Target, a carboxypeptidase regulatory-like domain-containing protein from Flavobacteriia bacterium 40-80 (possibly one domain of it): MKSSNKYILFVLVFVVAFFTGCKPKKDTVAKIYVYNNTNKVIPECRVVLWGKASPDGKGQENVVIYETAYTNSAGEAVFYFSELYQKGMAGVAILNIEAKKGNYNGSGIIKVEEEITNEATVYIAP
Binder, the starting nanobody (VHH) of 113 residues: QVQLVESGGGLVQPGRSLRLSCAASGYTLSGEIVAWYRQAPGKQRELVASIFSNDQTYYADSVKGRFTISRDNGKNTVYLQMNSLKPEDTAVYYCNVVLDDYWGQGTQVTVSS

Here is the predicted structure of the unmutated complex.
Amino acid sequence: MKSSNKYILFVLVFVVAFFTGCKPKKDTVAKIYVYNNTNKVIPECRVVLWGKASPDGKGQENVVIYETAYTNSAGEAVFYFSELYQKGMAGVAILNIEAKKGNYNGSGIIKVEEEITNEATVYIAP
Amino acid sequence: QVQLVESGGGLVQPGRSLRLSCAASGYTLSGEIVAWYRQAPGKQRELVASIFSNDQTYYADSVKGRFTISRDNGKNTVYLQMNSLKPEDTAVYYCNVVLDDYWGQGTQVTVSS
Repeated sequence: MKSSNKYILFVLVFVVAFFTGCKPKKDTVAKIYVYNNTNKVIPECRVVLWGKASPDGKGQENVVIYETAYTNSAGEAVFYFSELYQKGMAGVAILNIEAKKGNYNGSGIIKVEEEITNEATVYIAP
Repeated sequence: QVQLVESGGGLVQPGRSLRLSCAASGYTLSGEIVAWYRQAPGKQRELVASIFSNDQTYYADSVKGRFTISRDNGKNTVYLQMNSLKPEDTAVYYCNVVLDDYWGQGTQVTVSS
């Protein structure tokens, strides 16, 4: 009797393992923290992410990811990529960060991987 | 006072060319991210082209191969060369300094027989 229960359990485990591979896609997110040169968070700072979508993004047309946002009260600019890049963004992208508020500006780079929250910090100065 | 002034719009026949200019005063465009947008009647404003701080460029699919954005730092001006114009290109064209969110007043482009 244990051997027949073992076969049933094996089939159920195999089916469950198969279904656990069908998880919903997570959002691809970039979160940019902006600080000034005295390490204070900077709200309402304009942030631009831009760069080429992927290696096979038809480089002859200079295809660029181009997203803008303002930082919130915690100094965070949040970017969601799920709608823009389902065809053009494959795996990993390296994007430029530009940030500016008044006469303070700064730049950086973010590595964006699919289905995770990617994070980077930019410092702005005169 | 920061001011962006678009010019070079007009009425042209399909297949012709126009060159738009965005001249800045009170603001230096060198090294800035500058974009051209357009808005047709009854449509949402759409991004047409951008030139980035390192002079890399972006073009919307609808204008790739026909439009070219460029910068002349000596004249503090960004251009949009529009070739092979189509009736679908009819819109008001706006210049935008992206990081400071400055906008010009727009210039009308009409492509019609």

Numbering is sequential along each chain as shown, so the nanobody numbers follow no antibody scheme. Every structure here, and every effect on binding, comes from a structure prediction model and its scoring of the interface; nothing is measured.

The site lies on target strands. Its centre is apolar and aromatic (Val48, Trp50, Val64, Ile65, Tyr66), and charged residues flank it: Arg46, Lys52, Glu98 and Lys100. In the starting pose, binder Phe52 in CDR2 packs against target Trp50 and Tyr66, with Asn54 and Gln56 also on Trp50. Ser53 hydrogen-bonds to target Glu98. From CDR1, Ile33 packs on Val48 and Glu98, while Glu32 forms a salt bridge with Lys100. In CDR3, Leu99 packs on Arg46, Val48, Glu98 and Lys100, Asp100 pairs with Lys100, and the Val98 backbone hydrogen-bonds to Arg46. This design is the first baseline, and each step below is compared with the baseline of its moment.

**Step 1: T57S + D100H**

Two polar positions change. In CDR2, Thr57 hydrogen-bonds to target Asn62; in CDR3, Asp100 packs on target Lys100 and forms a salt bridge with it. The pair of substitutions is predicted to impair binding, and the baseline stands. His100 still packs on Lys100 and hydrogen-bonds to it, but the salt bridge is gone. Ser57 has no steady partner, and neighbouring Gln56 loses its packing on Trp50. A likely reason is that histidine, usually neutral, answers the lysine's charge less well than aspartate does.

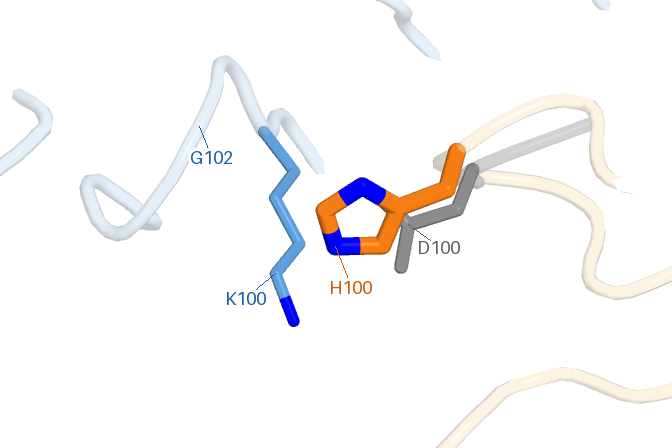
D100H in close-up, old side chain gray, new one orange, with target Lys100 and Gly102 in blue. Dashes in these pictures mark polar contacts in a single prediction; the text counts only contacts that most of the models share.

**Step 2: S50R + L99D + D101A**

Here one substitution falls in CDR2 and two in CDR3. Leu99 packs on target Arg46, Val48, Glu98 and Lys100, whereas Ser50 makes only slight contact with Tyr66, and Asp101 with Arg46 and Tyr70. The modelled interface deteriorates severely, so the baseline is kept. The model settles on no reliable pose for the variant, which leaves no new contacts to read. Placing a charged aspartate where leucine meets Val48 probably costs apolar packing, though the three changes cannot be separated.

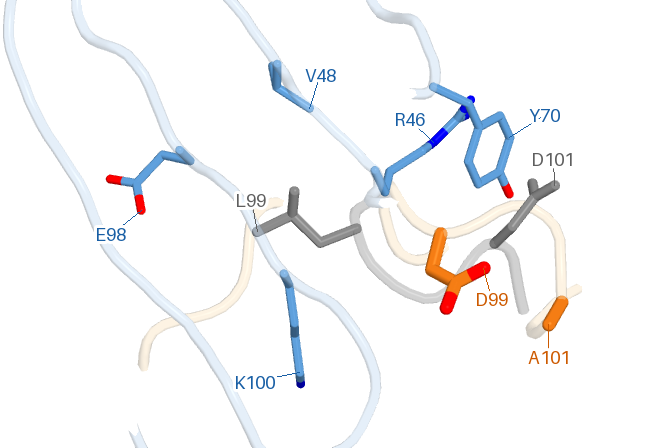
L99D and D101A, with the variant laid onto the earlier design's pose, near target Arg46, Val48, Tyr70, Glu98 and Lys100.

**Step 3: A35M + Q56F**

Both substitutions bring in larger, apolar side chains. Ala35, in CDR1, lies at the edge of target Tyr66; Gln56, in CDR2, packs on Trp50. Predicted binding is unchanged, and the baseline is not replaced. Met35 now packs on Tyr66, and Phe56 spreads over Trp50, Lys52 and Val64. Asp101 gains packing on Arg46 while Leu99 loses its own there. The contacts do not explain why the added apolar surface brings no net gain.

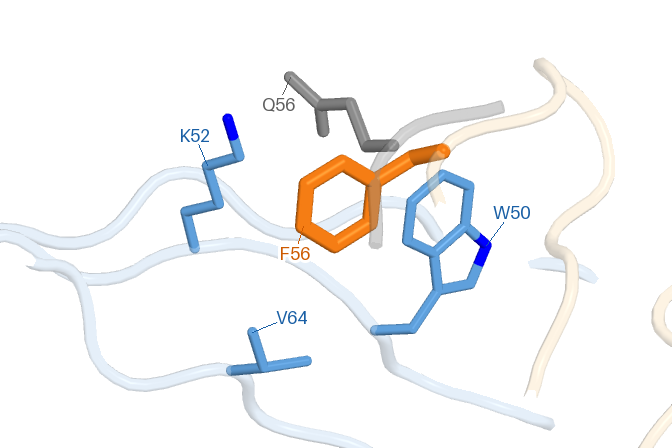
Q56F in close-up, with target Trp50, Lys52 and Val64.

**Step 4: Y27L + F52M + Y59R**

This step touches CDR1 once and CDR2 twice. Tyr27 grazes target Lys100, Phe52 packs on Trp50 and Tyr66, and Tyr59 is only loosely in contact with Glu61. Together the substitutions are predicted to strengthen binding by a large margin, and the triple variant becomes the baseline. Met52 keeps both aromatic partners and adds Val63. Arg59 packs on Glu61 and forms a salt bridge with it, and its backbone hydrogen-bonds to the same residue. Leu27 has no steady contact. Opposite charges at 59 and Glu61 plausibly contribute, but no variant isolates that change from F52M.

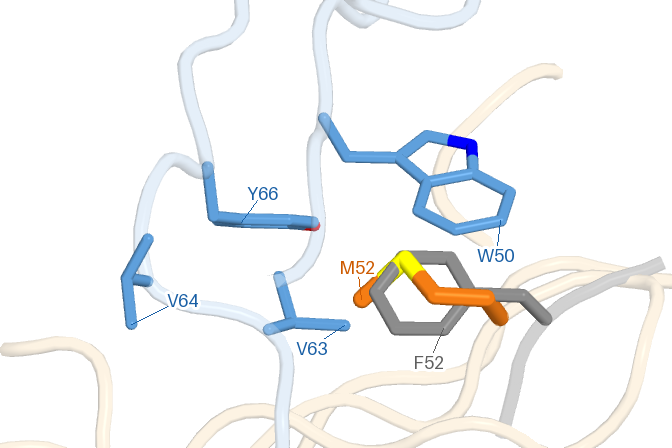
F52M in close-up, with target Trp50, Val63, Val64 and Tyr66.

**Step 5: S50I + T57N + V98T**

In the new baseline, Ser50 packs on target Tyr66 and hydrogen-bonds to it, Thr57 shares a backbone-to-backbone hydrogen bond with Val63, and the Val98 backbone hydrogen-bonds to Arg46. With all three replaced, predicted binding is strongly reduced, and the variant is dropped. Ile50 keeps the packing but not the hydrogen bond, and Asn57 barely meets Glu61. Thr98 actually gains contacts, packing on Val48 and Tyr66 and hydrogen-bonding to Tyr66, and Asp101 pairs with Arg46. Elsewhere, Ile33, Tyr58 and Leu99 each lose some packing. These mixed changes do not account for the size of the drop.

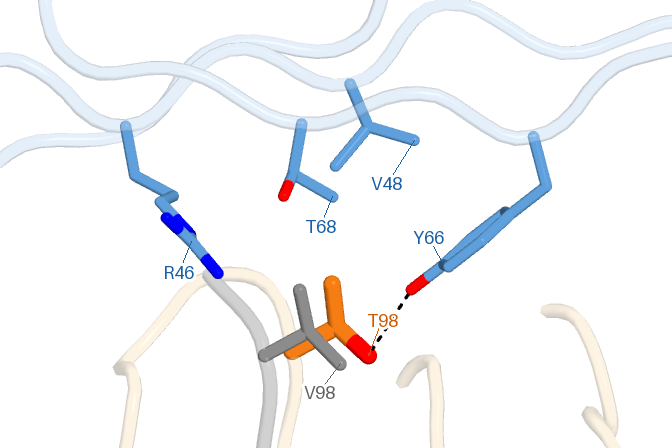
V98T in close-up, with target Arg46, Val48, Tyr66 and Thr68.

**Step 6: Y58D + D100S**

Tyr58, in CDR2, packs on target Val63 and Tyr66. Asp100, in CDR3, holds its salt bridge with Lys100. The two substitutions are predicted to weaken binding greatly, and the baseline remains. Asp58 packs only on Val64, and Ser100 merely brushes Lys100. Asp101 does gain a salt bridge with Arg46, but Ser50 loses its contacts with Tyr66 and Arg59 its pairing with Glu61. The likely cost is twofold: a small charged residue replaces an aromatic one beside apolar neighbours, and an uncharged serine faces a lysine.

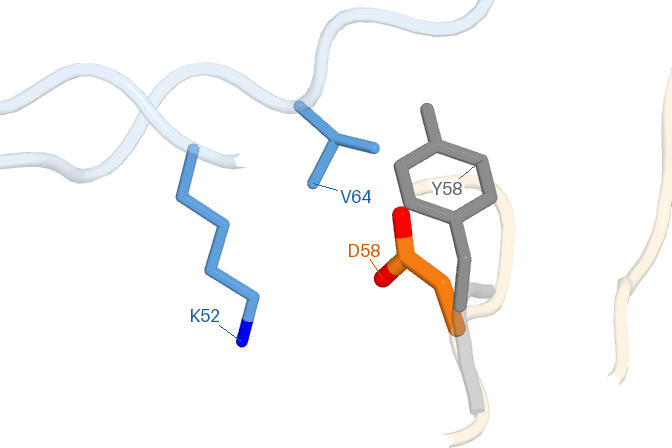
Y58D, with the old binder laid onto the new pose, near target Lys52 and Val64.

**Step 7: A35L + Q56F**

Phenylalanine is tried again at 56, now with leucine at 35 and on the newer baseline. Ala35 sits lightly against target Tyr66, and Gln56 makes slight contacts with a group that includes Trp50, Lys52 and Val63. The modelled interface deteriorates badly; the baseline carries on. No dependable pose emerges, so the new contacts are unknown. Q56F was neutral beside A35M in Step 3, which may point to Leu35, but the baseline also differs and the question stays open.

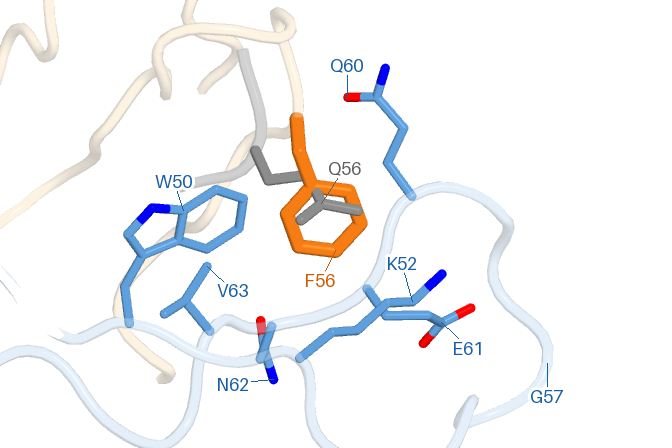
Q56F in close-up, with target Trp50, Lys52, Gly57, Gln60, Glu61, Asn62 and Val63.

**Step 8: I33P + S53T**

Ile33, in CDR1, packs on target Val48 and Glu98, and Ser53, in CDR2, hydrogen-bonds to that same Glu98. Swapping both is predicted to impair binding heavily, and neither change is carried forward. Thr53 keeps the hydrogen bond. Pro33 retains only a faint touch on Glu98 and none on Val48, while Ser50 loses its hydrogen bond to Tyr66. The smaller proline probably fills the apolar patch less well than isoleucine.

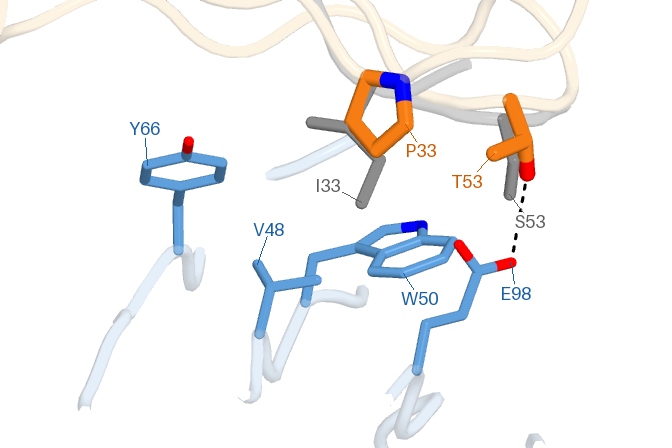
I33P and S53T in close-up, with target Val48, Trp50, Tyr66 and Glu98.

**Step 9: I33V + L99A**

Two apolar side chains are trimmed. Ile33 packs on target Val48 and Glu98; Leu99 covers Arg46, Val48, Glu98, Ala99 and Lys100. Predicted binding is much reduced, leaving the baseline in place. The variant has no trustworthy pose. Both replacements are smaller, so lost packing is a reasonable inference, with the larger cut at 99.

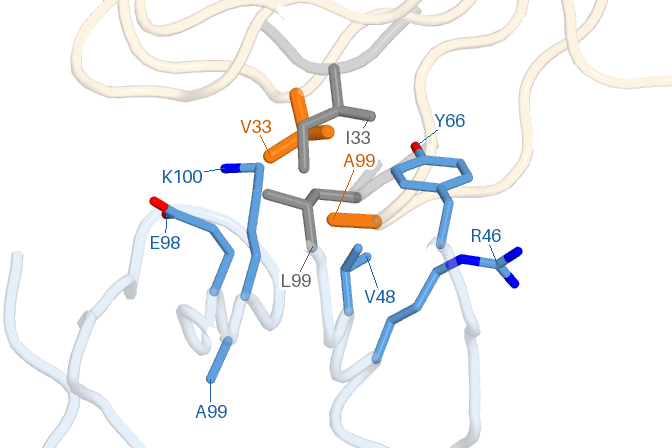
I33V and L99A in close-up, with target Arg46, Val48, Tyr66, Glu98, Ala99 and Lys100.

**Step 10: I33L + T57S + D100Y**

Ile33 again packs on target Val48 and Glu98, Thr57 shares its backbone hydrogen bond with Val63, and Asp100 pairs with Lys100. For this triple substitution the modelled interface deteriorates sharply, and the baseline holds. The model gives no firm pose. Tyrosine at 100 cannot supply the negative charge that faces the lysine, which may matter most, though nothing here separates it from the other two changes.

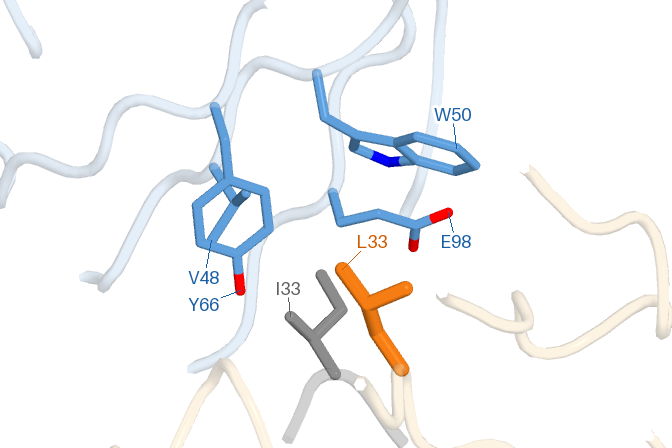
I33L in close-up, with target Val48, Trp50, Tyr66 and Glu98.

**Step 11: M52V + N54W**

Both changes are in CDR2, above target Trp50. Met52 packs on Trp50, Val63 and Tyr66, and Asn54 packs on Trp50 alone. The pair is predicted to weaken binding by a wide margin and is set aside. Again the predicted pose is unreliable. Valine is shorter than methionine and tryptophan far bulkier than asparagine, so a poorer fit over Trp50 is plausible from either side.

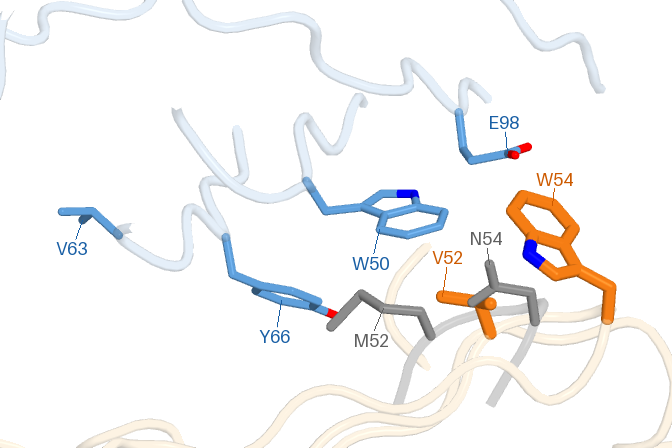
M52V and N54W in close-up, with target Trp50, Val63, Tyr66 and Glu98.

**Step 12: E32Y + M52I + S53R**

Glu32, in CDR1, lies near target Lys100 with little contact. Met52 packs on Trp50, Val63 and Tyr66, and Ser53 hydrogen-bonds to Glu98. Predicted binding is drastically reduced, and the baseline is retained. With no settled pose, the contacts cannot say which change does the harm. Arginine at 53 has the right charge for Glu98, so charge alone does not explain the result.

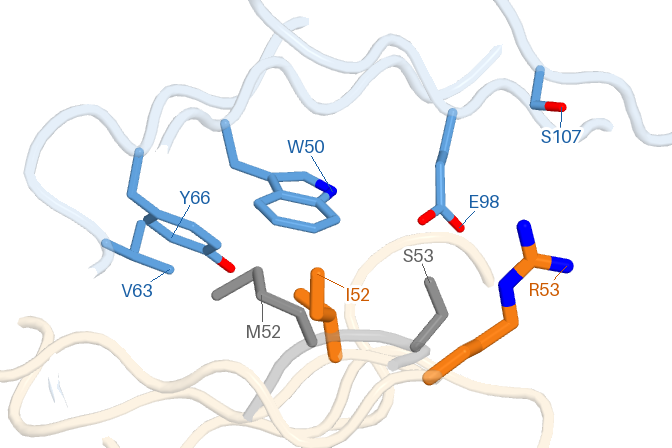
M52I and S53R, with the variant laid onto the earlier design's pose, near target Trp50, Val63, Tyr66, Glu98 and Ser107.

**Step 13: S50A + V98E**

Ser50, in CDR2, packs on target Tyr66 and hydrogen-bonds to it. Val98, in CDR3, offers Arg46 a backbone hydrogen bond. With both replaced, the modelled interface improves clearly, and the double variant is the new baseline. Ala50 still packs on Tyr66 without the hydrogen bond. Binder Glu98 keeps the backbone bond, adds a salt bridge with Arg46, hydrogen-bonds to Tyr66 and packs on Val48, Tyr66 and Thr68. Ile33 also gains packing on Tyr66. The new charge pair with Arg46 is the likeliest source of the gain, although S50A arrives with it.

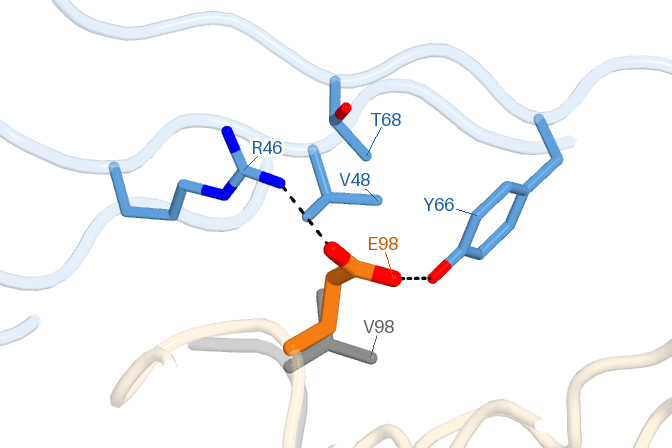
V98E in close-up, with target Arg46, Val48, Tyr66 and Thr68.

**Step 14: L27W + Y58L**

Leu27, in CDR1, has no steady contact with the target. Tyr58, in CDR2, packs on Val63, Val64 and Tyr66. The two substitutions are predicted to improve binding, again clearly, and they enter the baseline. Leu58 packs on Trp50, Lys52, Val64 and Tyr66, giving up Val63. Asp101 now packs on Arg46 and Tyr70 and forms a salt bridge with Arg46, while Thr57 loses its backbone bond with Val63. Trp27 still touches nothing steadily. Leucine's apolar side chain suits this patch, which probably helps, but the role of Trp27 is unresolved.

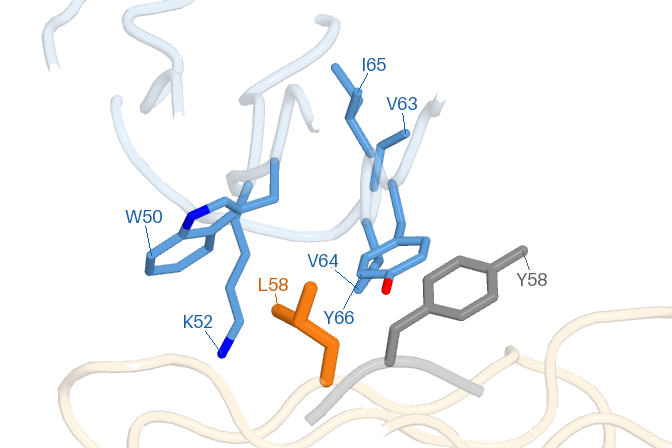
Y58L in close-up, with target Trp50, Lys52, Val63, Val64, Ile65 and Tyr66.

**Step 15: N54D + L99R**

Asn54 packs on target Trp50, and Leu99 covers Arg46, Val48, Glu98, Ala99 and Lys100. Changing both is predicted to impair binding severely, so the baseline stays. Asp54 has no steady contact. Arg99 turns to other partners, packing on Gly102 and hydrogen-bonding to its backbone and to Asn103. Asp100 loses both its packing and its salt bridge with Lys100. A long, positively charged side chain is probably a poor replacement for leucine beside Val48 and two basic residues.

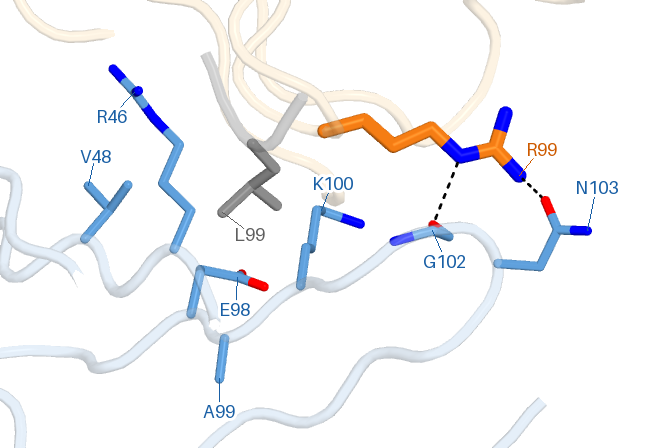
L99R in close-up, with target Arg46, Val48, Glu98, Ala99, Lys100, Gly102 and Asn103.

**Step 16: I33L + E98T + L99I**

Ile33 packs on target Val48, Tyr66 and Glu98. Binder Glu98 holds its salt bridge with Arg46 and its contacts with Val48, Tyr66 and Thr68, and Leu99 covers the same five residues as before. Predicted binding is greatly reduced by the three substitutions, and the baseline is unchanged. Ile99 keeps every partner of Leu99, and Leu33 loses only Tyr66. Thr98 keeps the hydrogen bonds to Arg46 and Tyr66 but not the salt bridge or the packing on Thr68. The missing charge pair is the clearest difference, though not an isolated one.

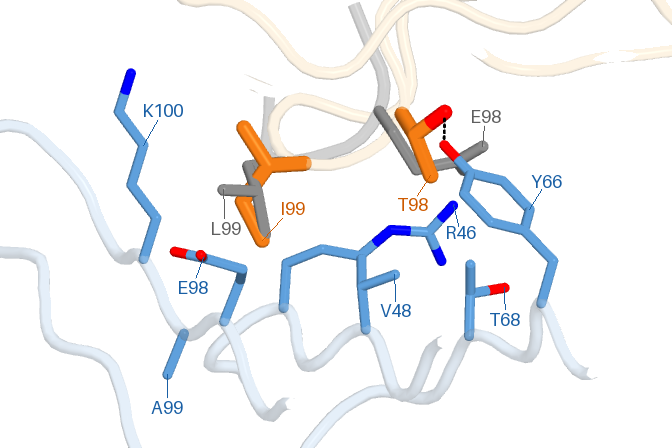
E98T and L99I in close-up, with target Arg46, Val48, Tyr66, Thr68, Glu98, Ala99 and Lys100.

**The final design and what the site wants**

The baseline set in Step 14 is the best design overall, and its predicted binding is far stronger than that of the start. It carries Y27W + S50A + F52M + Y58L + Y59R + V98E: QVQLVESGGGLVQPGRSLRLSCAASGWTLSGEIVAWYRQAPGKQRELVAAIMSNDQTLRADSVKGRFTISRDNGKNTVYLQMNSLKPEDTAVYYCNVELDDYWGQGTQVTVSS

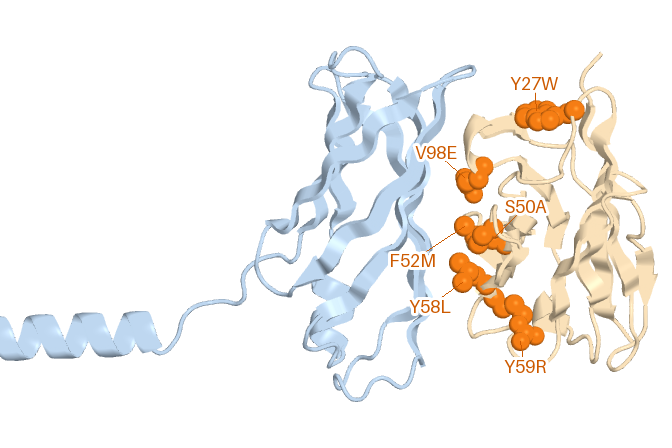
The whole final complex, target pale blue and binder pale orange, with side chains that differ from the start as orange spheres.

The predictions favor an apolar core with acidic residues around it. Position 99 carries much of that core: leucine spans Arg46 to Lys100, and aspartate, alanine and arginine there all appear in strongly weakened variants. Isoleucine does too, but it keeps the contacts, so its own effect is uncertain. Isoleucine is the safest choice at 33, since proline, valine and leucine all occur in losing combinations. At 52, methionine arrives with a large predicted gain, while valine and isoleucine appear only in losses. Leucine is favored at 58, where aspartate is best avoided.

Charge matters at the edges. Asp100 faces target Lys100, and histidine, serine and tyrosine all accompany weaker predictions. Glutamate at 98 pairs with target Arg46; threonine there appears in two losing combinations. Asp101 also pairs with Arg46 in the final pose. Arg59 pairs with Glu61 when introduced, but that contact is not among the main ones at the end.

Near Trp50 and target Glu98, the predictions favor keeping Asn54 and Ser53. Bulk is not reliably useful: phenylalanine at 56 is neutral in one pairing and part of a large loss in another. Most substitutions were tried in company, so these preferences are best read as leads for single-change tests.